# An antibody Fv against a bacterial cold shock protein

The surface our antibody covers is a patch of aromatic side chains on β-strands, bordered by loops rich in acidic and basic residues. It belongs to our target, a bacterial protein annotated as putative cold shock protein A. Nothing here has been tested at the bench: every structure and every effect on binding is a model's prediction.

Here is the target: MERGVVKWFDEEKGYGFVQSDVQSKDFFVHRSNVEDIEGVLEKGQRVEFEIGEGKRGPMAINVRSLQEEQA

And here is the starting Fv: VH: QVQLQQSGPEVVKPGASVKMSCKASGYNFKRRYMHWVRQKPGQGLDWIGYINLRNGDTDYDEKFKGKATLTSDTSTSTAYMELSSLRSEDTAVYYCARVEYSRDGPGFFEYWGQGTLVTVSS VL: DIVMTQSPDSLAVSLGERVTMNCKSSQSLYNIYLDQYDLAWYQQKPGQSPKLLIYWYKIRNSGVPDRFSGSGSGTDFTLTISSVQAEDVAVYYCQQNYEGYTFGGGTKLEIK

Folding the sequences together gives this model.
């Protein structure tokens, strides 16, 4: 389970990138892998996610809002 | 169901300004962009810009910077476009338009208002 | 800015004929993230707002008849109507959203 921040997300095309807290690599995310009910991410949103295999390499899957941000 | 209802036609003199509206209905539209498109009589479609109905962020095609100003009222799900310093070549139908977010996500304008005709007569 | 060029400007065909119209972009519209092209086709009948026909260059929108199809790659795209019907009289526009939002000049379809 990785933690990070949404670097950018194109709501109209349904994809973007999340920046890992610990890795030096950004991970692609498609809205089909966003578990929030609206399927939308915003720049700066804190998330947790898993690294899965995508067509073009590792990508973020099971992406959801990180509730620990409020602590 | 998404519906976009635009304000009625306007007839104005050169140099005037006009402000038109586009009222969106549908729960999720407060988090979506509203786009605006111009169509001059007998001509094609020109993208003007968008506004994010949630936070008010805007972006404009270069040729409309200083001409068009996009605003919104999130409490009524209404987007506005003001056109300033109108000239006869600004006579056109002005549409609001929105993207549909389905599982395949078209990323393109599924919903269009009926258009607002602005006539600038000398 | 990406320039979208449509051809021909207009064409007239008989009912039931096959029609193709072309759209060319000034640069590639390939979306590496989606493995698709950032191109759509719209139909605008006289006195009406545009209607989305084809998105992601080849996917028919809901309710669009089978006779409409899109194809292409890179910078060259085609809208095909396999058997033209009377209700297909319209102007057809291509549009890119790869960088900005630019429409082509349109192709007017008439029945002769």
């Amino acid at each position: 389970m990785e933690r990070g921040v949404v670097k950018w997300f194109d709501e109209e095309k349904g994809y973007g990138f999340v920046q890992s807290d610990v890795q030096s690599k950004d991970f692609f995310v498609h809205r089909s892998n966003v578990e929030d009910i609206e399927g939308v991410l915003e720049k700066g949103q804190r998330v947790e996610f898993e690294i899965g295999e995508g067509k073009r390499g590792p990508m973020a899957i099971n992406v959801r809002s990180l509730q620990e941000e409020q602590a | 169901q998404v519906q976009l209802q635009q304000s009625g036609p306007e007839v104005v003199k050169p140099g005037a300004s006009v402000k038109m509206s586009c009222k969106a209905s549908g729960y999720n539209f407060k988090r979506r962009y509203m786009h605006w498109v111009r169509q001059k009589p007998g001509q094609g479609l020109d993208w003007i810009g968008y506004i994010n109905l949630r936070n008010g962020d805007t972006d404009y095609d270069e040729k409309f910077k200083g001409k068009a100003t996009l605003t919104s009222d999130t409490s009524t799900s209404t987007a506005y476009m003001e056109l300033s310093s109108l000239r006869s070549e600004d006579t056109a139908v002005y549409y609001c338009a929105r993207v549909e977010y389905s599982r395949d996500g078209p990323g393109f304008f599924e919903y269009w208002g009926q258009g607002t005709l602005v006539t600038v007569s000398s | 800015d990406i320039v979208m060029t449509q051809s021909p400007d207009s064409l007239a065909v008989s009912l039931g004929e096959r029609v193709t119209m072309n759209c060319k972009s000034s640069q590639s519209l390939y979306n590496i993230y989606l493995d698709q092209y950032d191109l759509a086709w719209y139909q605008q009948k006289p006195g009406q707002s545009p209607k989305l026909l084809i998105y992601w260059y080849k996917i028919r929108n809901s309710g669009v008849p089978d006779r409409f199809s899109g194809s292409g790659s890179g910078t060259d795209f085609t809208l095909t109507i396999s058997s033209v019907q009377a209700e297909d009289v319209a102007v057809y526009y291509c549009q890119q959203n790869y960088e900005g939002y630019t429409f082509g000049g349109g192709t007017k379809l008439e029945i002769k």

Residues are numbered sequentially along each chain, without an antibody numbering scheme. At the outset, the light chain covers target Tyr15, Phe17 and Phe28 and meets Lys13, Lys55 and Arg56. The heavy chain faces the target's acidic Glu11, Glu12, Glu38 and Glu42. We compare each mutant with the working design, meaning the best so far.

## Heavy-chain Gly105→Ser; light-chain Leu34→Arg and Tyr98→Asn

Heavy-chain Gly105 grazes target Arg31. Light-chain Leu34 rests on target Tyr15, while Tyr98 brushes target Lys13. This mutant is predicted to destabilize the complex, so we keep the starting design. No reliable pose emerges, which leaves the cause open, though putting a charge in place of a leucine beside an aromatic ring may contribute.

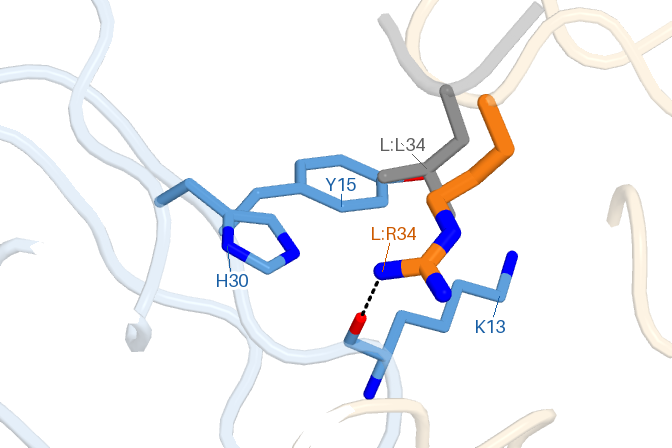
Light-chain Leu34→Arg near target Lys13, Tyr15 and His30, with the old side chain gray, the new one orange and target residues blue. In every panel, a dashed line is a polar contact in that particular model; a bond that most other predictions lack is treated as absent in the text.

## Heavy-chain Tyr33→Lys; light-chain Tyr33→Trp and Asp38→Glu

Heavy-chain Tyr33 lies against target Glu11 and Glu12. Light-chain Tyr33 covers the three aromatic rings, and Asp38 forms a salt bridge with target Lys13. The prediction is a more stable complex, and this becomes the working design.

The new lysine lies along target Glu12, the tryptophan covers the same rings, and the glutamate both packs and pairs with target Lys13. Some polar contacts with target Glu11 and Arg56 disappear. A broader ring and a positive charge near acids both make sense, but we cannot divide the credit.

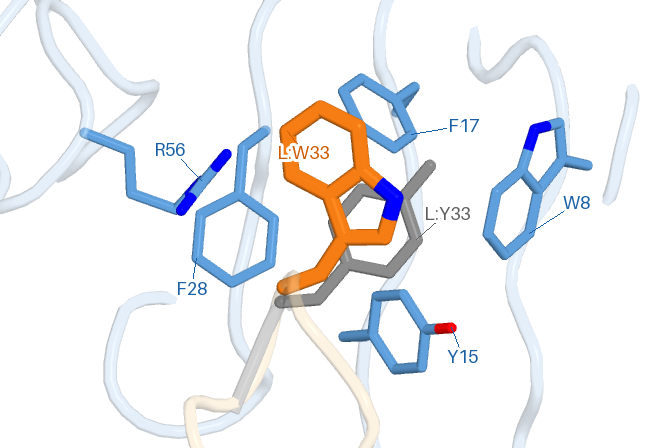
Light-chain Tyr33→Trp with target Trp8, Tyr15, Phe17, Phe28 and Arg56.

## Heavy-chain Asn28→Asp, Lys33→Asn and Arg54→His

Here heavy-chain Asn28 skims target Glu38, Lys33 sits against target Glu12, and Arg54 just reaches target Glu42. Together the mutations are predicted to destabilize the complex severely. The pose is too uncertain to read, but each mutation makes the binder less positive opposite an acidic surface, a plausible cause.

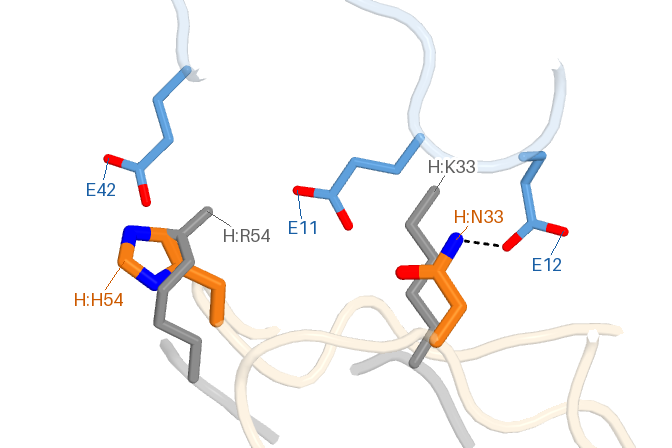
Heavy-chain Lys33→Asn and Arg54→His with target Glu11, Glu12 and Glu42.

## Heavy-chain Asn52→Asp and Tyr101→Glu; light-chain Asn31→Ala

Heavy-chain Asn52 is at the fringe of target Glu11, and Tyr101 leans on target Glu11 and Glu12. Light-chain Asn31 hydrogen-bonds to target Tyr15. We see a large predicted destabilization. The aspartate sits near target Glu11, the glutamate finds no lasting partner, and the alanine cannot make the hydrogen bond. Repulsion and lost contacts probably add up.

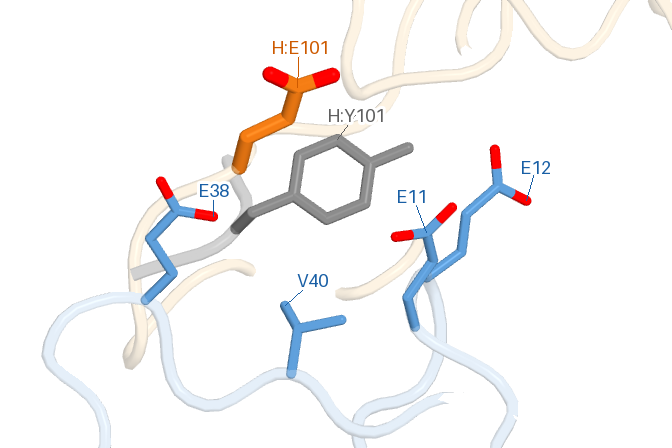
Heavy-chain Tyr101→Glu with target Glu11, Glu12, Glu38 and Val40.

## Heavy-chain Val99→Asn and Tyr101→Arg; light-chain Trp33→Val

Heavy-chain Val99 touches target Glu12, Tyr101 touches both Glu11 and Glu12, and light-chain Trp33 spans the aromatic patch. The modelled complex is much less stable. The asparagine hardly reaches target Glu12, and the valine misses target Phe17. The arginine makes no persistent contact despite the nearby acids, suggesting that shape matters here beyond charge.

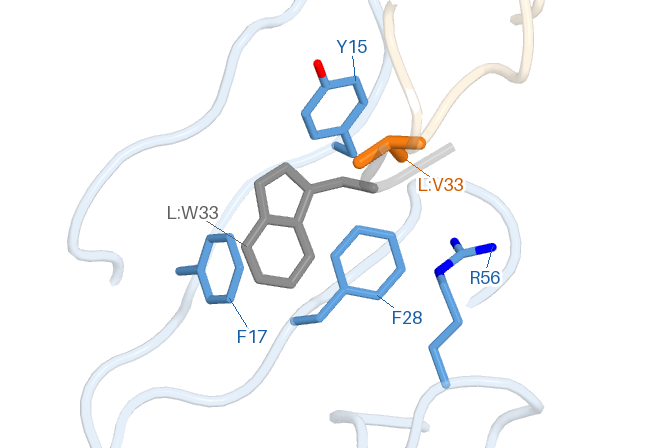
Light-chain Trp33→Val with target Tyr15, Phe17, Phe28 and Arg56.

## Heavy-chain Tyr27→Phe and Asn28→Leu

Heavy-chain Tyr27 has no regular partner on the target, and Asn28 only skims target Glu38. Predicted stability is essentially unchanged, so the working design stays. The replacements remain just as peripheral, which likely explains the tolerance.

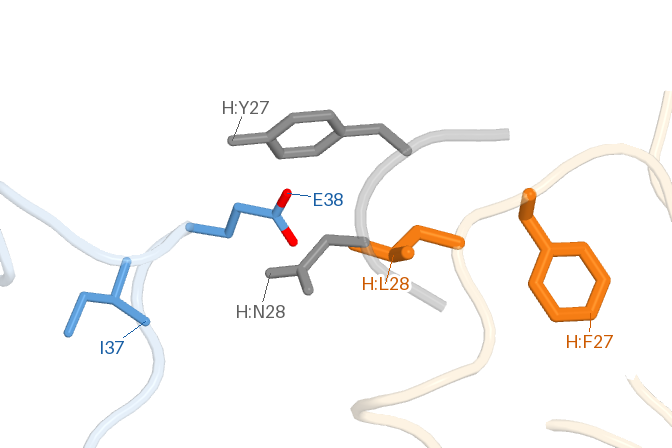
Heavy-chain Tyr27→Phe and Asn28→Leu with target Ile37 and Glu38.

## Heavy-chain Asn28→Tyr and Val99→Ser; light-chain Tyr101→Asn

Heavy-chain Asn28 borders target Glu38. Heavy-chain Val99 packs against target Glu12, to which light-chain Tyr101 donates a hydrogen bond. This mutant is predicted neither to stabilize nor to destabilize the complex, and we leave it behind. The asparagine loses touch, but the serine hydrogen-bonds to target Glu12 and the new tyrosine rests on target Glu38. Gains and losses may cancel.

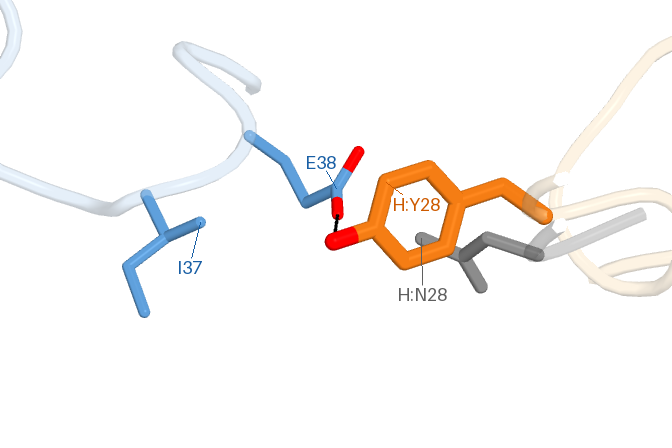
Heavy-chain Asn28→Tyr with target Ile37 and Glu38, the old binder superposed on the new pose.

## Heavy-chain Ser102→Thr; light-chain Ile32→Phe

Heavy-chain Ser102 lightly touches target Arg31 and Glu38, while light-chain Ile32 lies against target Arg56. The pair is predicted to stabilize the complex, and we carry both forward.

Backbone hydrogen bonds now join the threonine to target Arg31 and the phenylalanine to target Arg56. That arginine also gains a hydrogen bond from light-chain Tyr30 and a salt bridge with light-chain Asp35. An aromatic ring suits arginine's flat, charged end, although either mutation could be responsible.

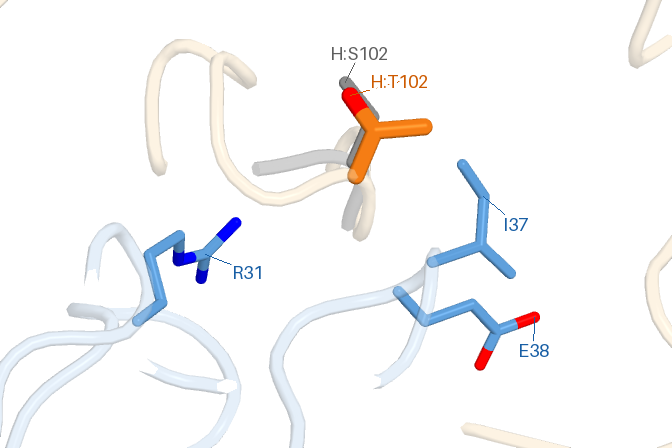
Heavy-chain Ser102→Thr with target Arg31, Ile37 and Glu38.

## Heavy-chain Arg103→Tyr; light-chain Phe32→Glu and Glu38→Ala

Heavy-chain Arg103 contacts target Arg31, Ser32 and the backbone of Val34. Light-chain Phe32 holds target Arg56, and light-chain Glu38 pairs with target Lys13. Predicted stability falls. The new glutamate does bridge to target Arg56, but the bonds from light-chain Tyr30 and Asp35 vanish. The tyrosine misses target Val34 and the alanine misses Lys13, so the new ion pair seems poor compensation.

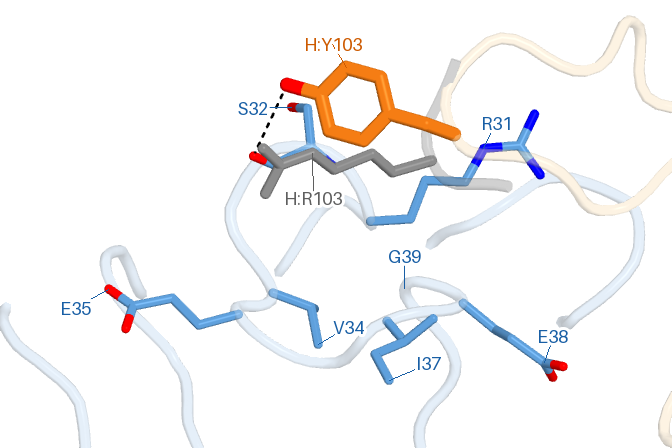
Heavy-chain Arg103→Tyr with target Arg31, Ser32, Val34 and neighboring loop residues.

## Heavy-chain Val99→Ser; light-chain Asn31→Thr and Glu38→Phe

The original side chains, in that order, pack on target Glu12, hydrogen-bond to Tyr15 and pair with Lys13. These mutations are predicted to destabilize the complex strongly. The serine and threonine make only glancing contact, and the phenylalanine touches the lysine without balancing its charge. Since the same serine appeared in a neutral mutant, suspicion falls on the light chain.

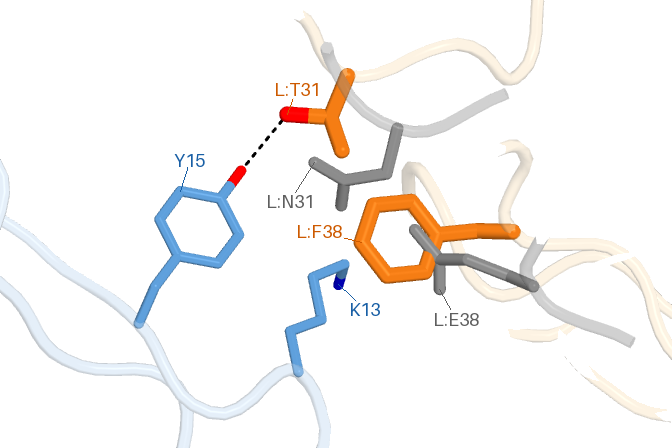
Light-chain Glu38→Phe and Asn31→Thr with target Lys13 and Tyr15.

## Heavy-chain Lys30→Arg and Arg103→Lys

Heavy-chain Lys30 stays clear of the target, whereas Arg103 reaches the loop at target Arg31, Ser32 and Val34. The model finds little difference in stability, and we keep the working design. The new arginine is also unengaged, while the lysine preserves the bond to the target Val34 backbone. Either long, basic side chain apparently serves there.

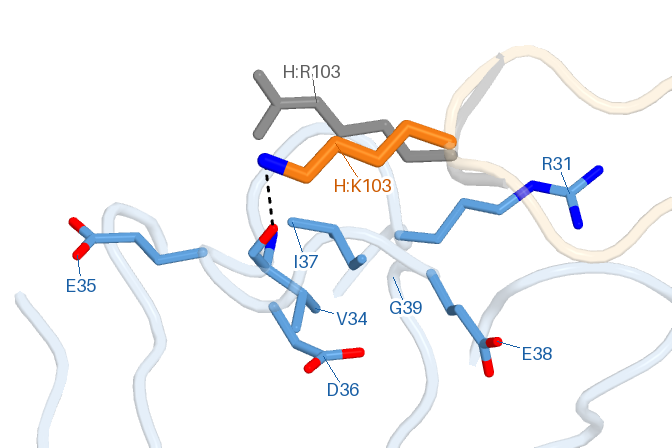
Heavy-chain Arg103→Lys with target Arg31, Val34, Gly39 and nearby loop residues.

## Heavy-chain His35→Pro and Arg54→Glu; light-chain Asn97→Asp

Heavy-chain His35 hydrogen-bonds to target Glu12, and Arg54 pairs with target Glu42. Light-chain Asn97 makes a backbone hydrogen bond with target Lys13. A steep loss of stability is predicted. Both heavy-chain replacements lose contact, and the aspartate lands near target Glu12. That acid trades a hydrogen-bond donor for a like charge, which is probably costly.

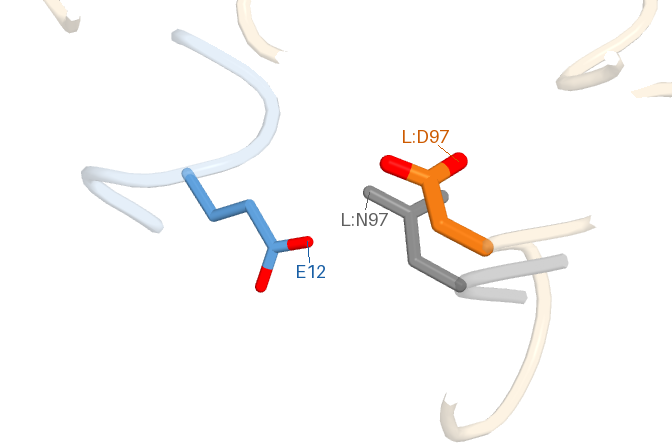
Light-chain Asn97→Asp with target Glu12.

## Heavy-chain Asp104→Gln; light-chain Asn31→Trp and Trp33→Leu

Heavy-chain Asp104 makes no sustained contact. Light-chain Asn31 bonds to target Tyr15, and Trp33 covers the aromatic patch and target Arg56. Again, the prediction is strong destabilization. The glutamine stays unengaged, the new tryptophan touches target Tyr15 without the hydrogen bond, and the leucine keeps only target Phe17 and Phe28. Bulk at one position apparently cannot replace fit at another.

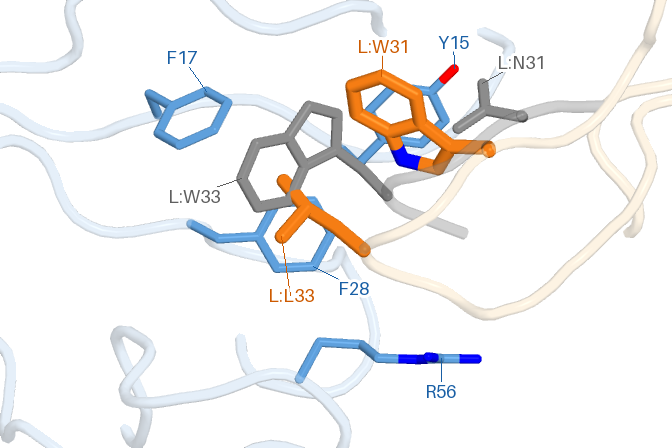
Light-chain Trp33→Leu and Asn31→Trp with target Tyr15, Phe17, Phe28 and Arg56.

## Light-chain Asp35→Gln and Tyr101→His

Light-chain Asp35 pairs with target Lys55 and Arg56, and Tyr101 hydrogen-bonds to target Glu12. The mutant is predicted to destabilize the complex. Glutamine still bonds to target Arg56, but without a charge, and histidine loses contact. An earlier mutant lost this tyrosine at no net cost, so the missing salt bridges may matter more, although that mutant had compensating contacts.

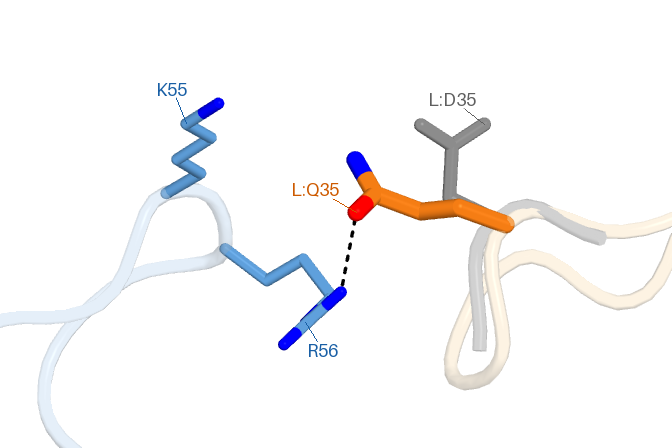
Light-chain Asp35→Gln with target Lys55 and Arg56.

## Light-chain Leu34→Val and Tyr98→Glu

Light-chain Leu34 rests on target Tyr15, and Tyr98 has a backbone hydrogen bond with target Lys13. Computed stability drops sharply. The valine still touches Tyr15, but the glutamate scarcely meets Lys13, which also loses light-chain Glu38's salt bridge and Trp56's packing. Disruption around that lysine is a possible explanation.

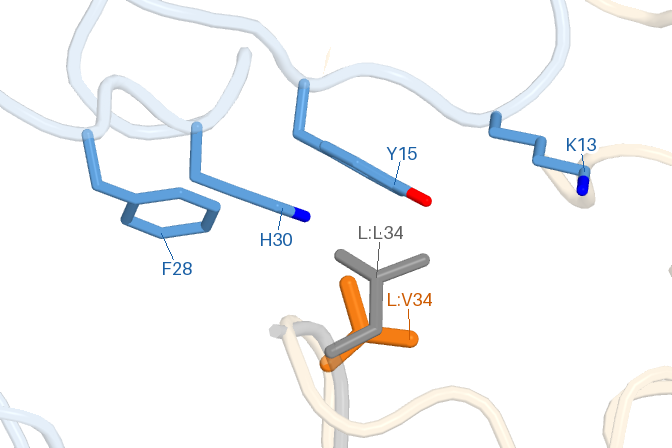
Light-chain Leu34→Val with target Lys13, Tyr15, Phe28 and His30.

## Heavy-chain Val99→Asn, Tyr101→Lys and Gly105→Gln

Heavy-chain Val99 meets target Glu12, Tyr101 lies on target Glu11 and Glu12, and Gly105 grazes target Arg31. The predicted effect is destabilizing. The asparagine keeps its packing, but neither the lysine nor the glutamine holds a contact. Glutamate, arginine and lysine have all disengaged at heavy-chain position 101, which points to a need for the ring.

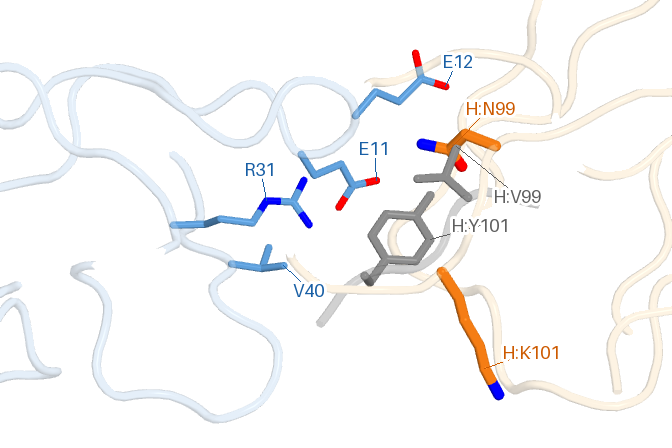
Heavy-chain Tyr101→Lys and Val99→Asn with target Glu11, Glu12, Arg31 and Val40.

## Heavy-chain Asp104→Asn and Pro106→Ser; light-chain Gln36→Arg

None of these three binder residues touches the target consistently. The mutant is predicted to stabilize the complex and becomes the working design.

The asparagine brushes target Arg31, the arginine brushes target Lys13, and the serine stays unengaged. Elsewhere, heavy-chain Lys33 packs against target Glu11 and Glu12, and heavy-chain Asn52 bonds to Glu11. Meanwhile, target Lys13 loses its salt bridge and its contact with light-chain Trp56. These contacts do not clearly explain the gain; a more positive binder or an altered loop shape might.

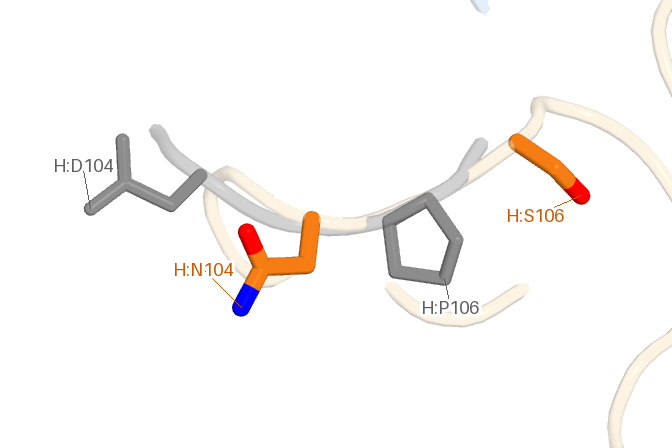
Heavy-chain Asp104→Asn and Pro106→Ser, with no target residue near enough to draw.

## What this target wants

That mutant is our best design, with a confidently modelled interface and far greater predicted stability than the start. It carries heavy-chain Tyr33→Lys, Ser102→Thr, Asp104→Asn and Pro106→Ser, plus light-chain Ile32→Phe, Tyr33→Trp, Gln36→Arg and Asp38→Glu.

Its sequence is: VH: QVQLQQSGPEVVKPGASVKMSCKASGYNFKRRKMHWVRQKPGQGLDWIGYINLRNGDTDYDEKFKGKATLTSDTSTSTAYMELSSLRSEDTAVYYCARVEYTRNGSGFFEYWGQGTLVTVSS VL: DIVMTQSPDSLAVSLGERVTMNCKSSQSLYNFWLDRYELAWYQQKPGQSPKLLIYWYKIRNSGVPDRFSGSGSGTDFTLTISSVQAEDVAVYYCQQNYEGYTFGGGTKLEIK

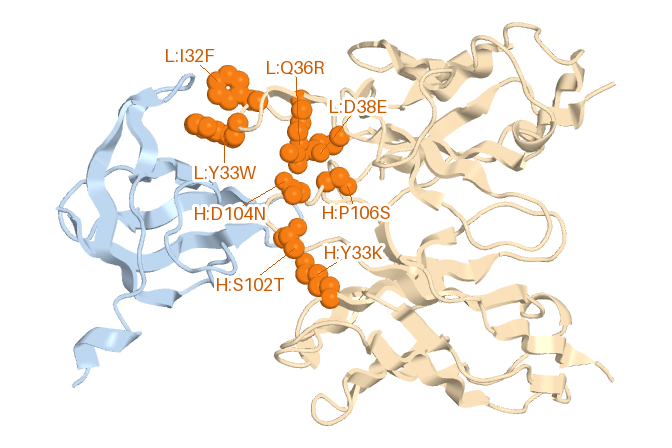
The whole final complex, with the target pale blue, the binder pale orange and side chains that differ from the start as orange spheres.

Because the mutations came in groups, our lessons are inferences. Over target Tyr15, Phe17 and Phe28, the predictions favor a large aromatic at light-chain 33, supported by light-chain Leu34 and a hydrogen bond from Asn31. Around target Arg56, they favor light-chain Phe32 and Asp35. Beside target Lys13, they favor keeping light-chain Glu38, Asn97 and Tyr98, although the salt bridge itself appears dispensable.

Facing target Glu11 and Glu12, the predictions favor the ring of heavy-chain Tyr101, with Lys33 and donors such as His35 and Asn52. They also favor heavy-chain Arg54 opposite target Glu42, and a long, basic side chain at heavy-chain 103 to reach the target's loop backbone.

What they disfavor is adding acids opposite the acidic loops, shrinking the side chains over the aromatic patch, and trading a well-fitted ring for a charge, even one that looks complementary.